The surface this nanobody covers combines a loop bearing histidine and glutamates, the edge of some strands, and helices that mix hydrophobic and charged side chains. It belongs to a putative transcriptional regulator from the Terrabacteria group. Nothing here is measured: the structures and the effects on binding are all computed.

Target sequence: MRELFHPTAEQMCLSTVLNALGDPTRLQIIKNLAHQEETTCACCNIDLTKSALSHHFKVLRESGIINVRIEGKQRFMSIRYDELDARFPGLLESVIRSI

Starting nanobody: EVQLVESGGGVVQPGRSLRLSCAASGFIFMFRGMHWVRQAPGKGLEWIGYIDGQGDTNYNPSLKSLVTISRDDSTNTLYLQMNSLRAEDTAIYYCAKQKGGKRPSTDPDDFAYWGKGTLVTVSS

A model of the two together, with the target as the first chain:
Amino acid sequence: MRELFHPTAEQMCLSTVLNALGDPTRLQIIKNLAHQEETTCACCNIDLTKSALSHHFKVLRESGIINVRIEGKQRFMSIRYDELDARFPGLLESVIRSI
Amino acid sequence: EVQLVESGGGVVQPGRSLRLSCAASGFIFMFRGMHWVRQAPGKGLEWIGYIDGQGDTNYNPSLKSLVTISRDDSTNTLYLQMNSLRAEDTAIYYCAKQKGGKRPSTDPDDFAYWGKGTLVTVSS
């Protein structure tokens, strides 16, 4: 079974979150996902190979910033706004406003 | 924590227009999609429409010509504009929000946060 790892809110670590956000591609992914609930098209406007994009999504997922839900052949991506804001108040809002 | 407060309801004559407001707090409004729902007397909940954080809207096809949803992210306010009101538009109007991390739903049973509602009565 391909269960994707997502940390719990208590498992989120600030340094891991900041490291995940410290990349221009991952910031663009976050910008594409911002202001949406859940989508399959987070990657359609980024000019990278599928394997390169998959790496960036994995880093974002394993840091706790995004959720990836698999349904059939589709991957649905969303930002974990509520958990991130509870754990690190104001952090994600400041980052998104600065992109 | 999440608070949604509707206003702007009241008694209006048939054929008139009305704009409802929903003041939102306790979450980062500009990132989140919002719904409008209504409940006519003796009827079930009827989904009106949705607006995402980018301002893109999706409406119940039966109401699409009658309503417009908009948002003002600077004041954390959601709006419902209703035109050419009829007696059958008499209802309690709610703003609502679902939990994050899910696709937008048209089923009000999936919504987690609700306002108290504002009553609109269309009457001569």

Numbering runs sequentially along each chain, with no antibody scheme. Each step mutates the template, the best binder so far, and is compared with it.

What happens with F31->Y in CDR1 and G53->V in CDR2, given that the starting design has no reliable pose from which to read contacts?

The pair is disfavored by the calculation and is dropped. The variant also lacks a reliable pose, so contacts cannot tell whether the added hydroxyl or the branched side chain is responsible.

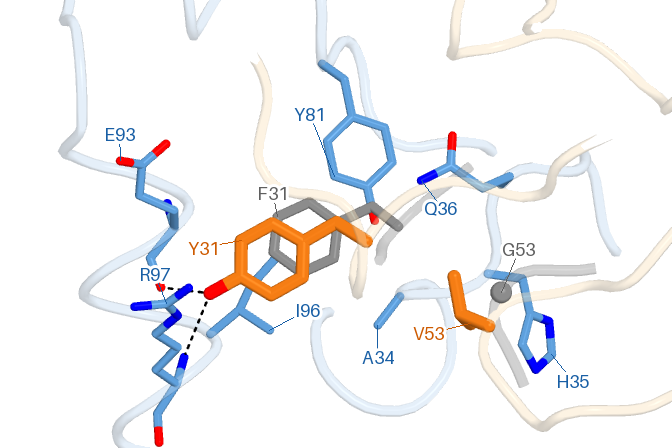
F31->Y and G53->V, with old side chains gray, new ones orange, and target residues, including H35, Y81 and I96, blue. These views use one predicted model apiece and draw its polar contacts as dashes; the description keeps to bonds found in a majority of the models.

How does F31->L fare alone, on the same poorly placed template?

Predicted binding is about unchanged, and the template stays. Trading the aromatic ring for a smaller aliphatic group leaves the pose unresolved.

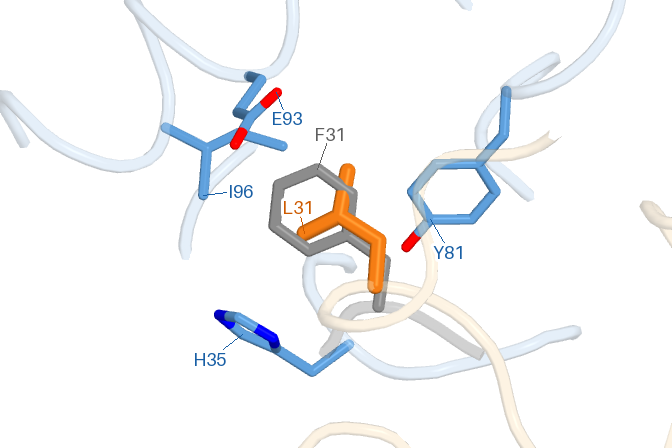
F31->L beside target H35, Y81, E93 and I96.

Binder I28, in CDR1, likewise has no assignable contacts. What does I28->T do?

It is predicted to improve binding and enters the template. A defined pose appears, in which T28 hydrogen-bonds to target D85 through both backbone and side chain and rests against target E93. Threonine keeps isoleucine's branching but adds a hydroxyl, which probably suits this acidic patch.

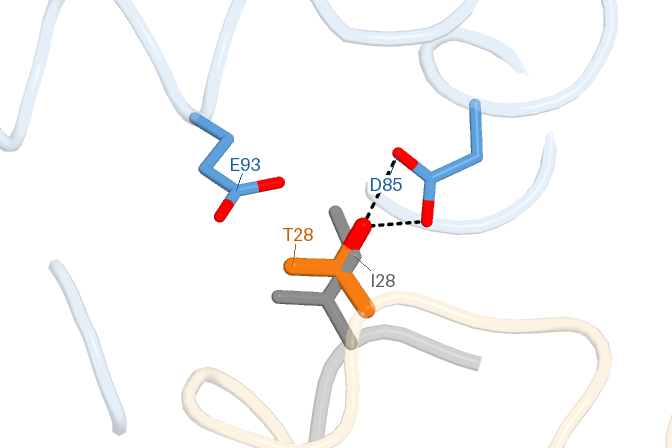
I28->T with target D85 and E93.

Binder F31 now lies against target H35, Y81, L92, E93 and I96, while K102 in CDR3 grazes target E37 and E38. What follows from F31->L with K102->R?

The calculation strongly favors the pair, and both are carried forward. L31 keeps the ring's partners except E93, R102 still only grazes the glutamates, and binder M30 gains contact with target I96. Leucine may fit this largely hydrophobic patch better once T28 holds the loop, though this step cannot divide the credit.

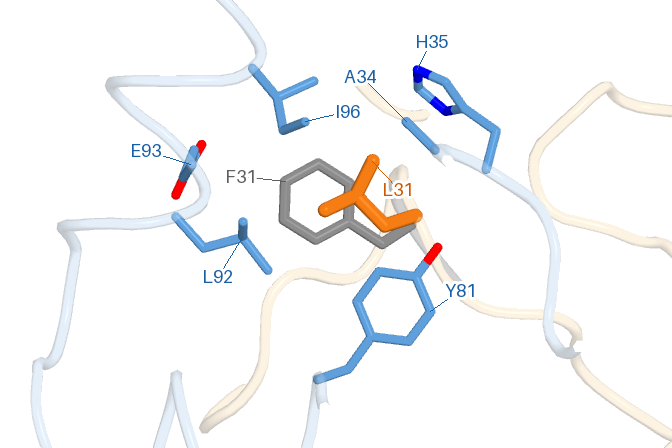
F31->L among target H35, Y81, L92 and I96.

In CDR1, G33 makes a backbone hydrogen bond to target E37. What is the effect of G33->A?

This mutation is predicted to stabilize the complex and is kept. A33 retains the bond and adds packing against E37. Binder R102 now forms a salt bridge with target E38 and lies against target R69 despite their like charges, while binder G53 loses a backbone hydrogen bond to target H35. The methyl group may fill a small gap and shift the binder's seating.

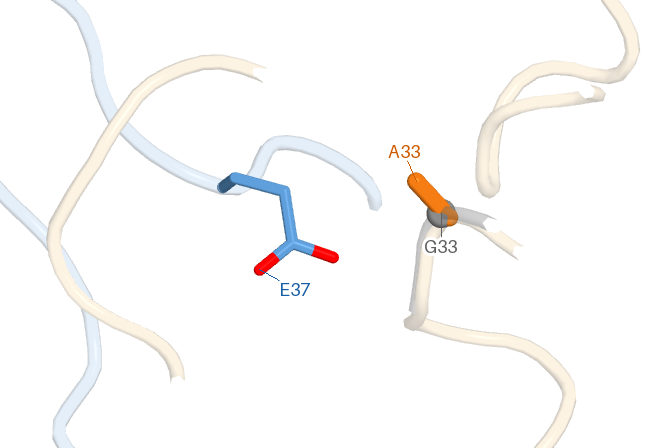
G33->A next to target E37.

Binder F27, in CDR1, only brushes target D85, whereas R102 engages target E38 and R69. How does F27->H with R102->N compare?

It is strongly disfavored, leaving the template unchanged. No dependable pose remains. Short, neutral asparagine cannot reproduce the salt bridge, but losing F27 could also disturb the shape of CDR1.

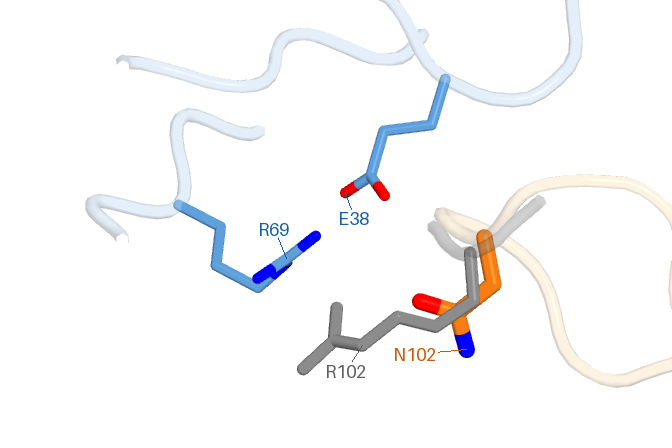
R102->N with target E38 and R69.

M30 in CDR1 lies along target E93, I96 and R97, and binder G53 just reaches target H35. What about M30->G with G53->Q?

Binding is predicted to be greatly impaired, so neither is kept. Q53 meets target H35 and Q36 and hydrogen-bonds to E37, but G30 makes no lasting contact. Binder L31 loses target H35 and L92, and the R102 salt bridge disappears. The new polar contacts apparently cannot repay these losses.

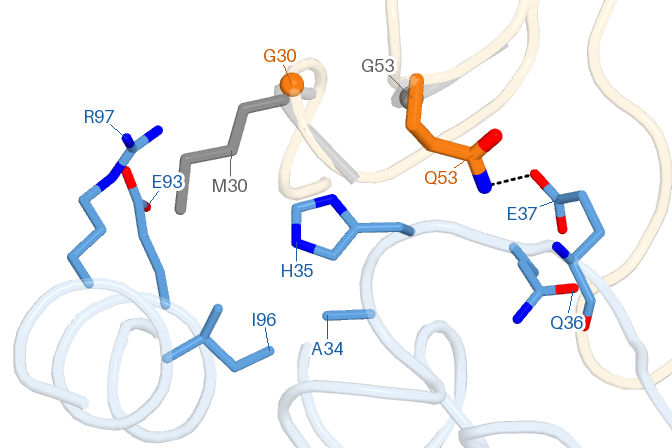
G53->Q and M30->G with target H35, Q36, E37, E93, I96 and R97.

Suppose G53->H is paired with R103->N in CDR3, where the arginine skims target E37 and E38 and the glycine skims target H35. What results?

The calculation strongly disfavors the pair, and it is set aside. H53 packs against target H35 and Q36 and hydrogen-bonds to the H35 backbone, while N103 stays peripheral. Binder L31 again loses H35, suggesting that a large residue at 53 competes for it, although the lost positive charge may also matter.

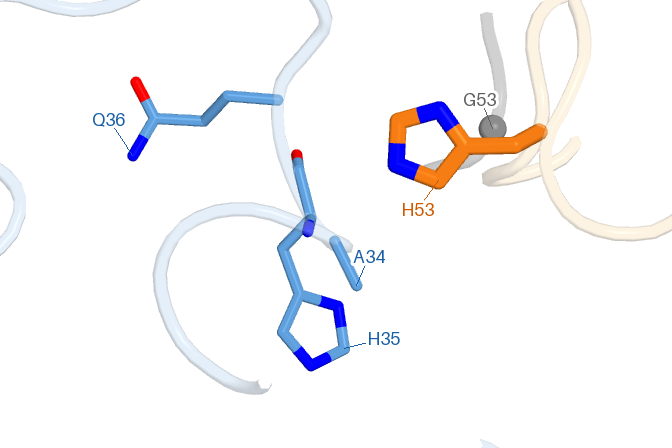
G53->H near target A34, H35 and Q36.

R32 in CDR1 forms salt bridges with target E37 and D82 and leans on target Y81. How does R32->Q fare?

A large destabilization is predicted, and R32 stays. The variant cannot be placed reliably. Glutamine can hydrogen-bond, but probably lacks the charge and reach to join both carboxylates.

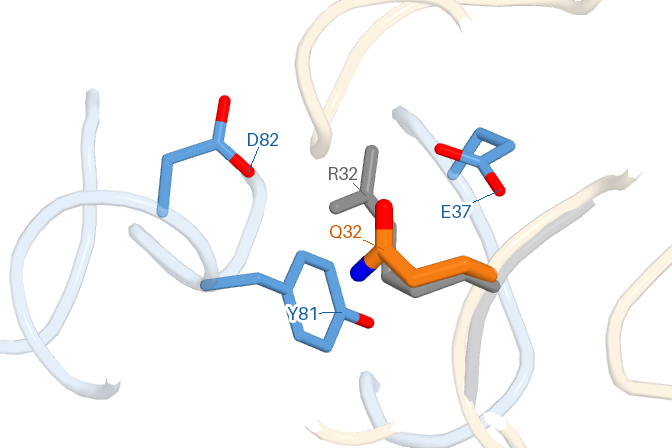
R32->Q with target E37, Y81 and D82.

What does T28->H do, where the threonine hydrogen-bonds to target D85 and touches target E93?

It is predicted to impair binding severely and is rejected. The pose becomes uncertain, as it is with isoleucine here. A small hydroxyl-bearing side chain seems to meet D85 in a way the bulkier ring cannot.

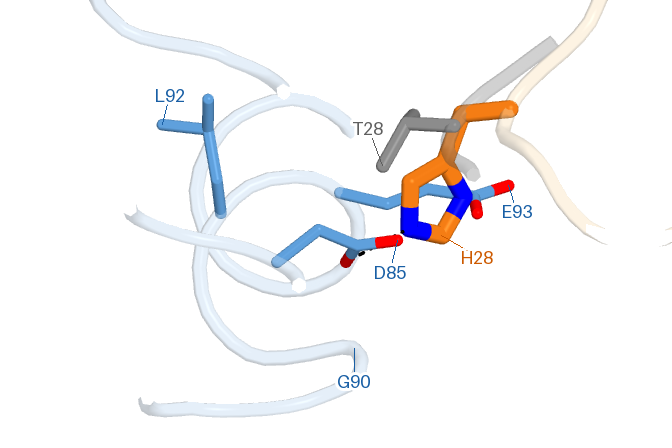
T28->H beside target D85, L92 and E93.

The backbone of G100 in CDR3 hydrogen-bonds to target D82, and binder M30 covers target E93, I96 and R97. What comes of M30->T with G100->R?

The template stands, as the pair is heavily disfavored and yields no trustworthy pose. Threonine may be too short to cover the helix, or arginine may crowd the close approach to D82.

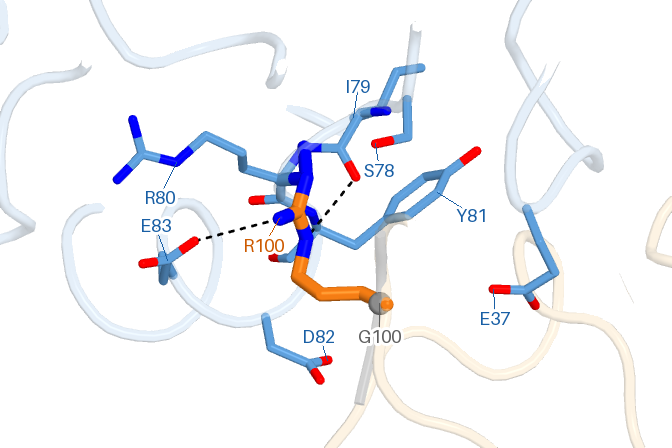
G100->R near target E37, S78, Y81 and D82.

Binder L31 sits against target H35, Y81, L92 and I96. What if L31->F restores the ring?

The reversal is predicted to destabilize the complex greatly, so leucine remains. F31 touches target H35, Y81, E93 and I96 but not L92, suggesting a poorer fit. This isolates a preference for leucine that depends on context, since the two residues are about equal in the starting design.

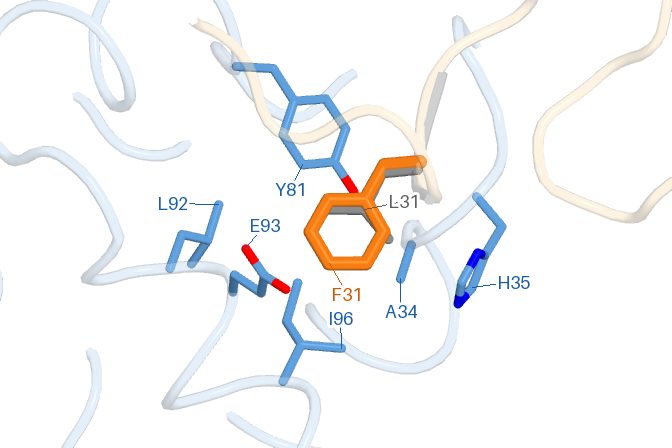
L31->F among target H35, Y81, L92, E93 and I96.

With L31 in that same patch and R102 paired with target E38, what is the effect of L31->G plus R102->K?

Predicted binding is much impaired, and both are discarded. G31 makes only glancing contacts, and K102 forms no salt bridge. Binder M30 and P104 lose target E93 and E37 respectively, while binder T28 and D73 pick up target Y81 and R97. The binder appears to shift, perhaps because the patch is left empty.

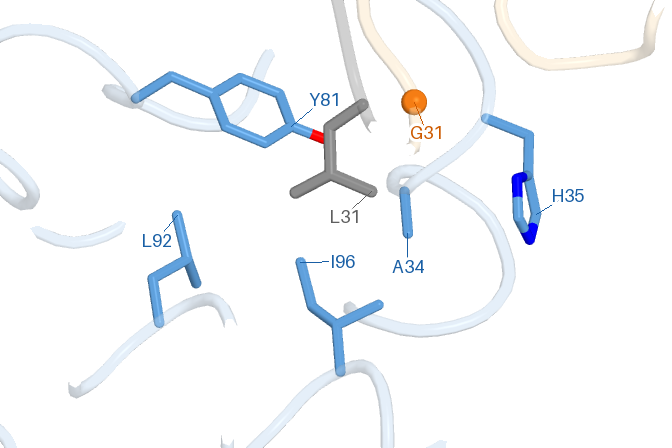
L31->G with target H35, Y81, L92 and I96.

How does R32->L fare at the position that links target E37, D82 and Y81?

The calculation strongly disfavors it, and arginine is retained. No clear pose emerges. Leucine could in principle pack against tyrosine, but like glutamine it is uncharged, which points to the salt bridges as the important feature.

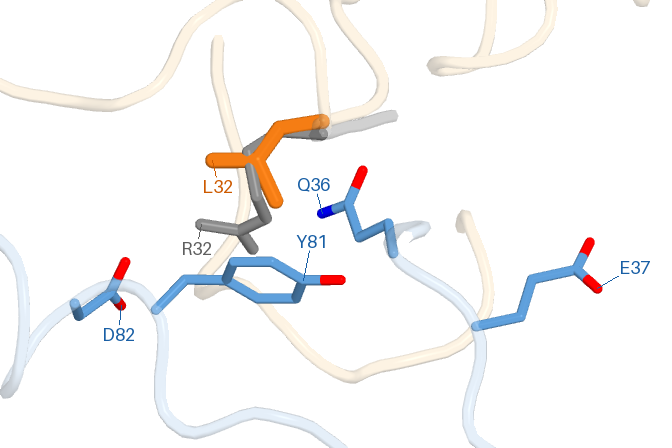
R32->L beside target E37, Y81 and D82.

Binder F27 lightly touches target D85, and L31 contacts target H35, Y81, L92 and I96. What happens with F27->L and L31->I?

Together they are predicted to destabilize the complex sharply and are not adopted. The pose is undefined although both positions stay hydrophobic. Isoleucine's branch near the backbone may fit poorly, or CDR1 may need the F27 ring for support.

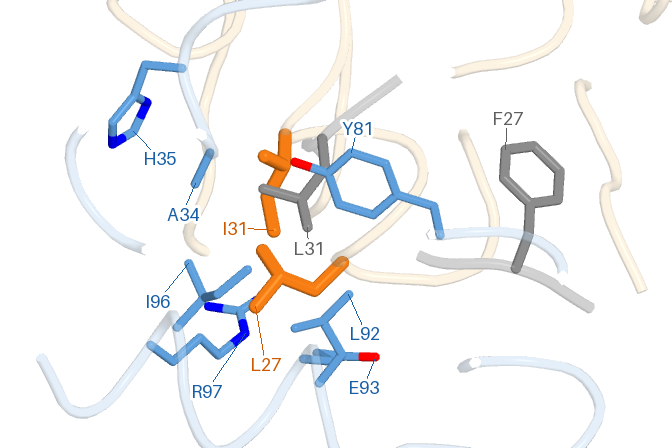
L31->I and F27->L with target H35, Y81, L92 and I96.

Binder G53 grazes target H35, and G101 in CDR3 grazes target E37, E38 and S78. What do G53->L and G101->Y bring?

They are strongly disfavored, so both glycines stay. There is no reliable pose to explain why, but either position may lack room for a large side chain or need glycine's flexibility.

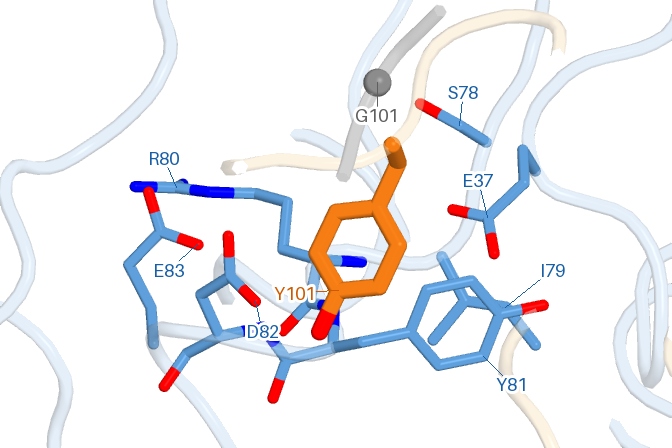
G101->Y, laid onto the template's pose, near target E37, S78 and D82.

What does L31->H do to a side chain that rests on target H35, Y81, L92 and I96?

A large impairment of binding is predicted, and the template holds. H31 packs only against target A34 and H35, and the surrounding contacts shift as they do in the G31 variant. The polar ring probably suits the hydrophobic helix surface poorly.

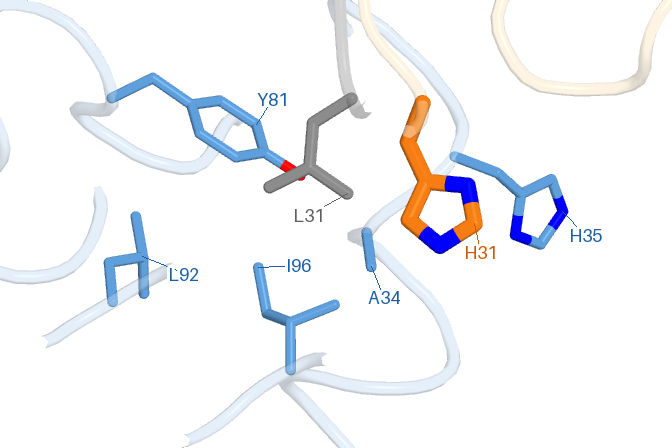
L31->H among target A34, H35, Y81, L92 and I96.

How does G53->L combine with R103->N, replacing residues that lightly contact target H35 and target E37 and E38, respectively?

The combination is heavily disfavored by the calculation and is dropped. Its pose is uncertain, so contacts offer no explanation. Each mutation also appears in another disfavored pair, but neither is tested alone.

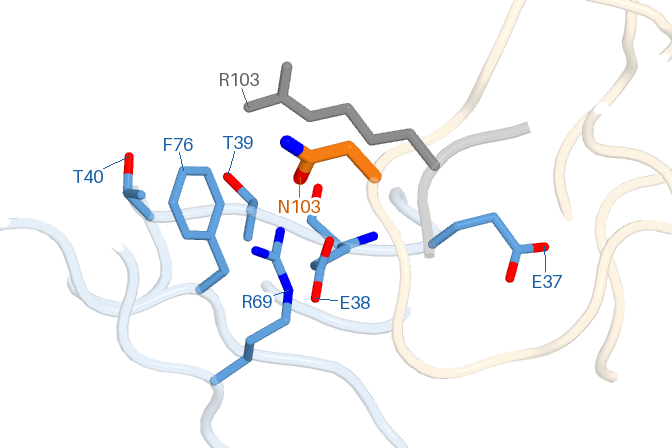
R103->N near target E37, E38 and R69.

The best design overall carries I28->T, F31->L, G33->A and K102->R, and is predicted to bind far better than the start.

Its sequence: EVQLVESGGGVVQPGRSLRLSCAASGFTFMLRAMHWVRQAPGKGLEWIGYIDGQGDTNYNPSLKSLVTISRDDSTNTLYLQMNSLRAEDTAIYYCAKQKGGRRPSTDPDDFAYWGKGTLVTVSS

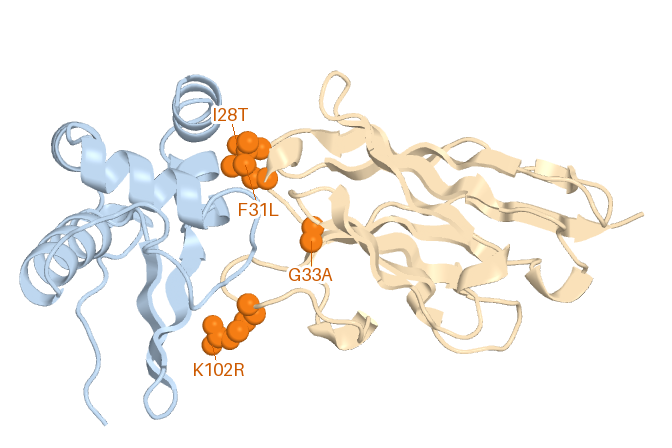
The whole final complex, with the target pale blue, the binder pale orange, and side chains that differ from the start as orange spheres.

Against this target, the predictions favor an interface led by CDR1. It has a small hydroxyl side chain at 28 for target D85, a long hydrophobic one at 30 along target E93, I96 and R97, and leucine at 31 against target H35, Y81, L92 and I96. Arginine at 32 bridges target E37 and D82, and alanine at 33 sits against E37. From CDR3, K97 and R102 supply positive charge for target D82 and E38, the G100 backbone bonds to D82, and P104 rests on E37. Q54 in CDR2 meets target H35.

The predictions argue against removing the charge at binder position 32, placing isoleucine or histidine at 28, or putting a ring at 31. On the less direct evidence of paired mutations, they also favor keeping F27, M30, R102 and R103, and avoiding bulky replacements for the binder's glycines at 53, 100 and 101.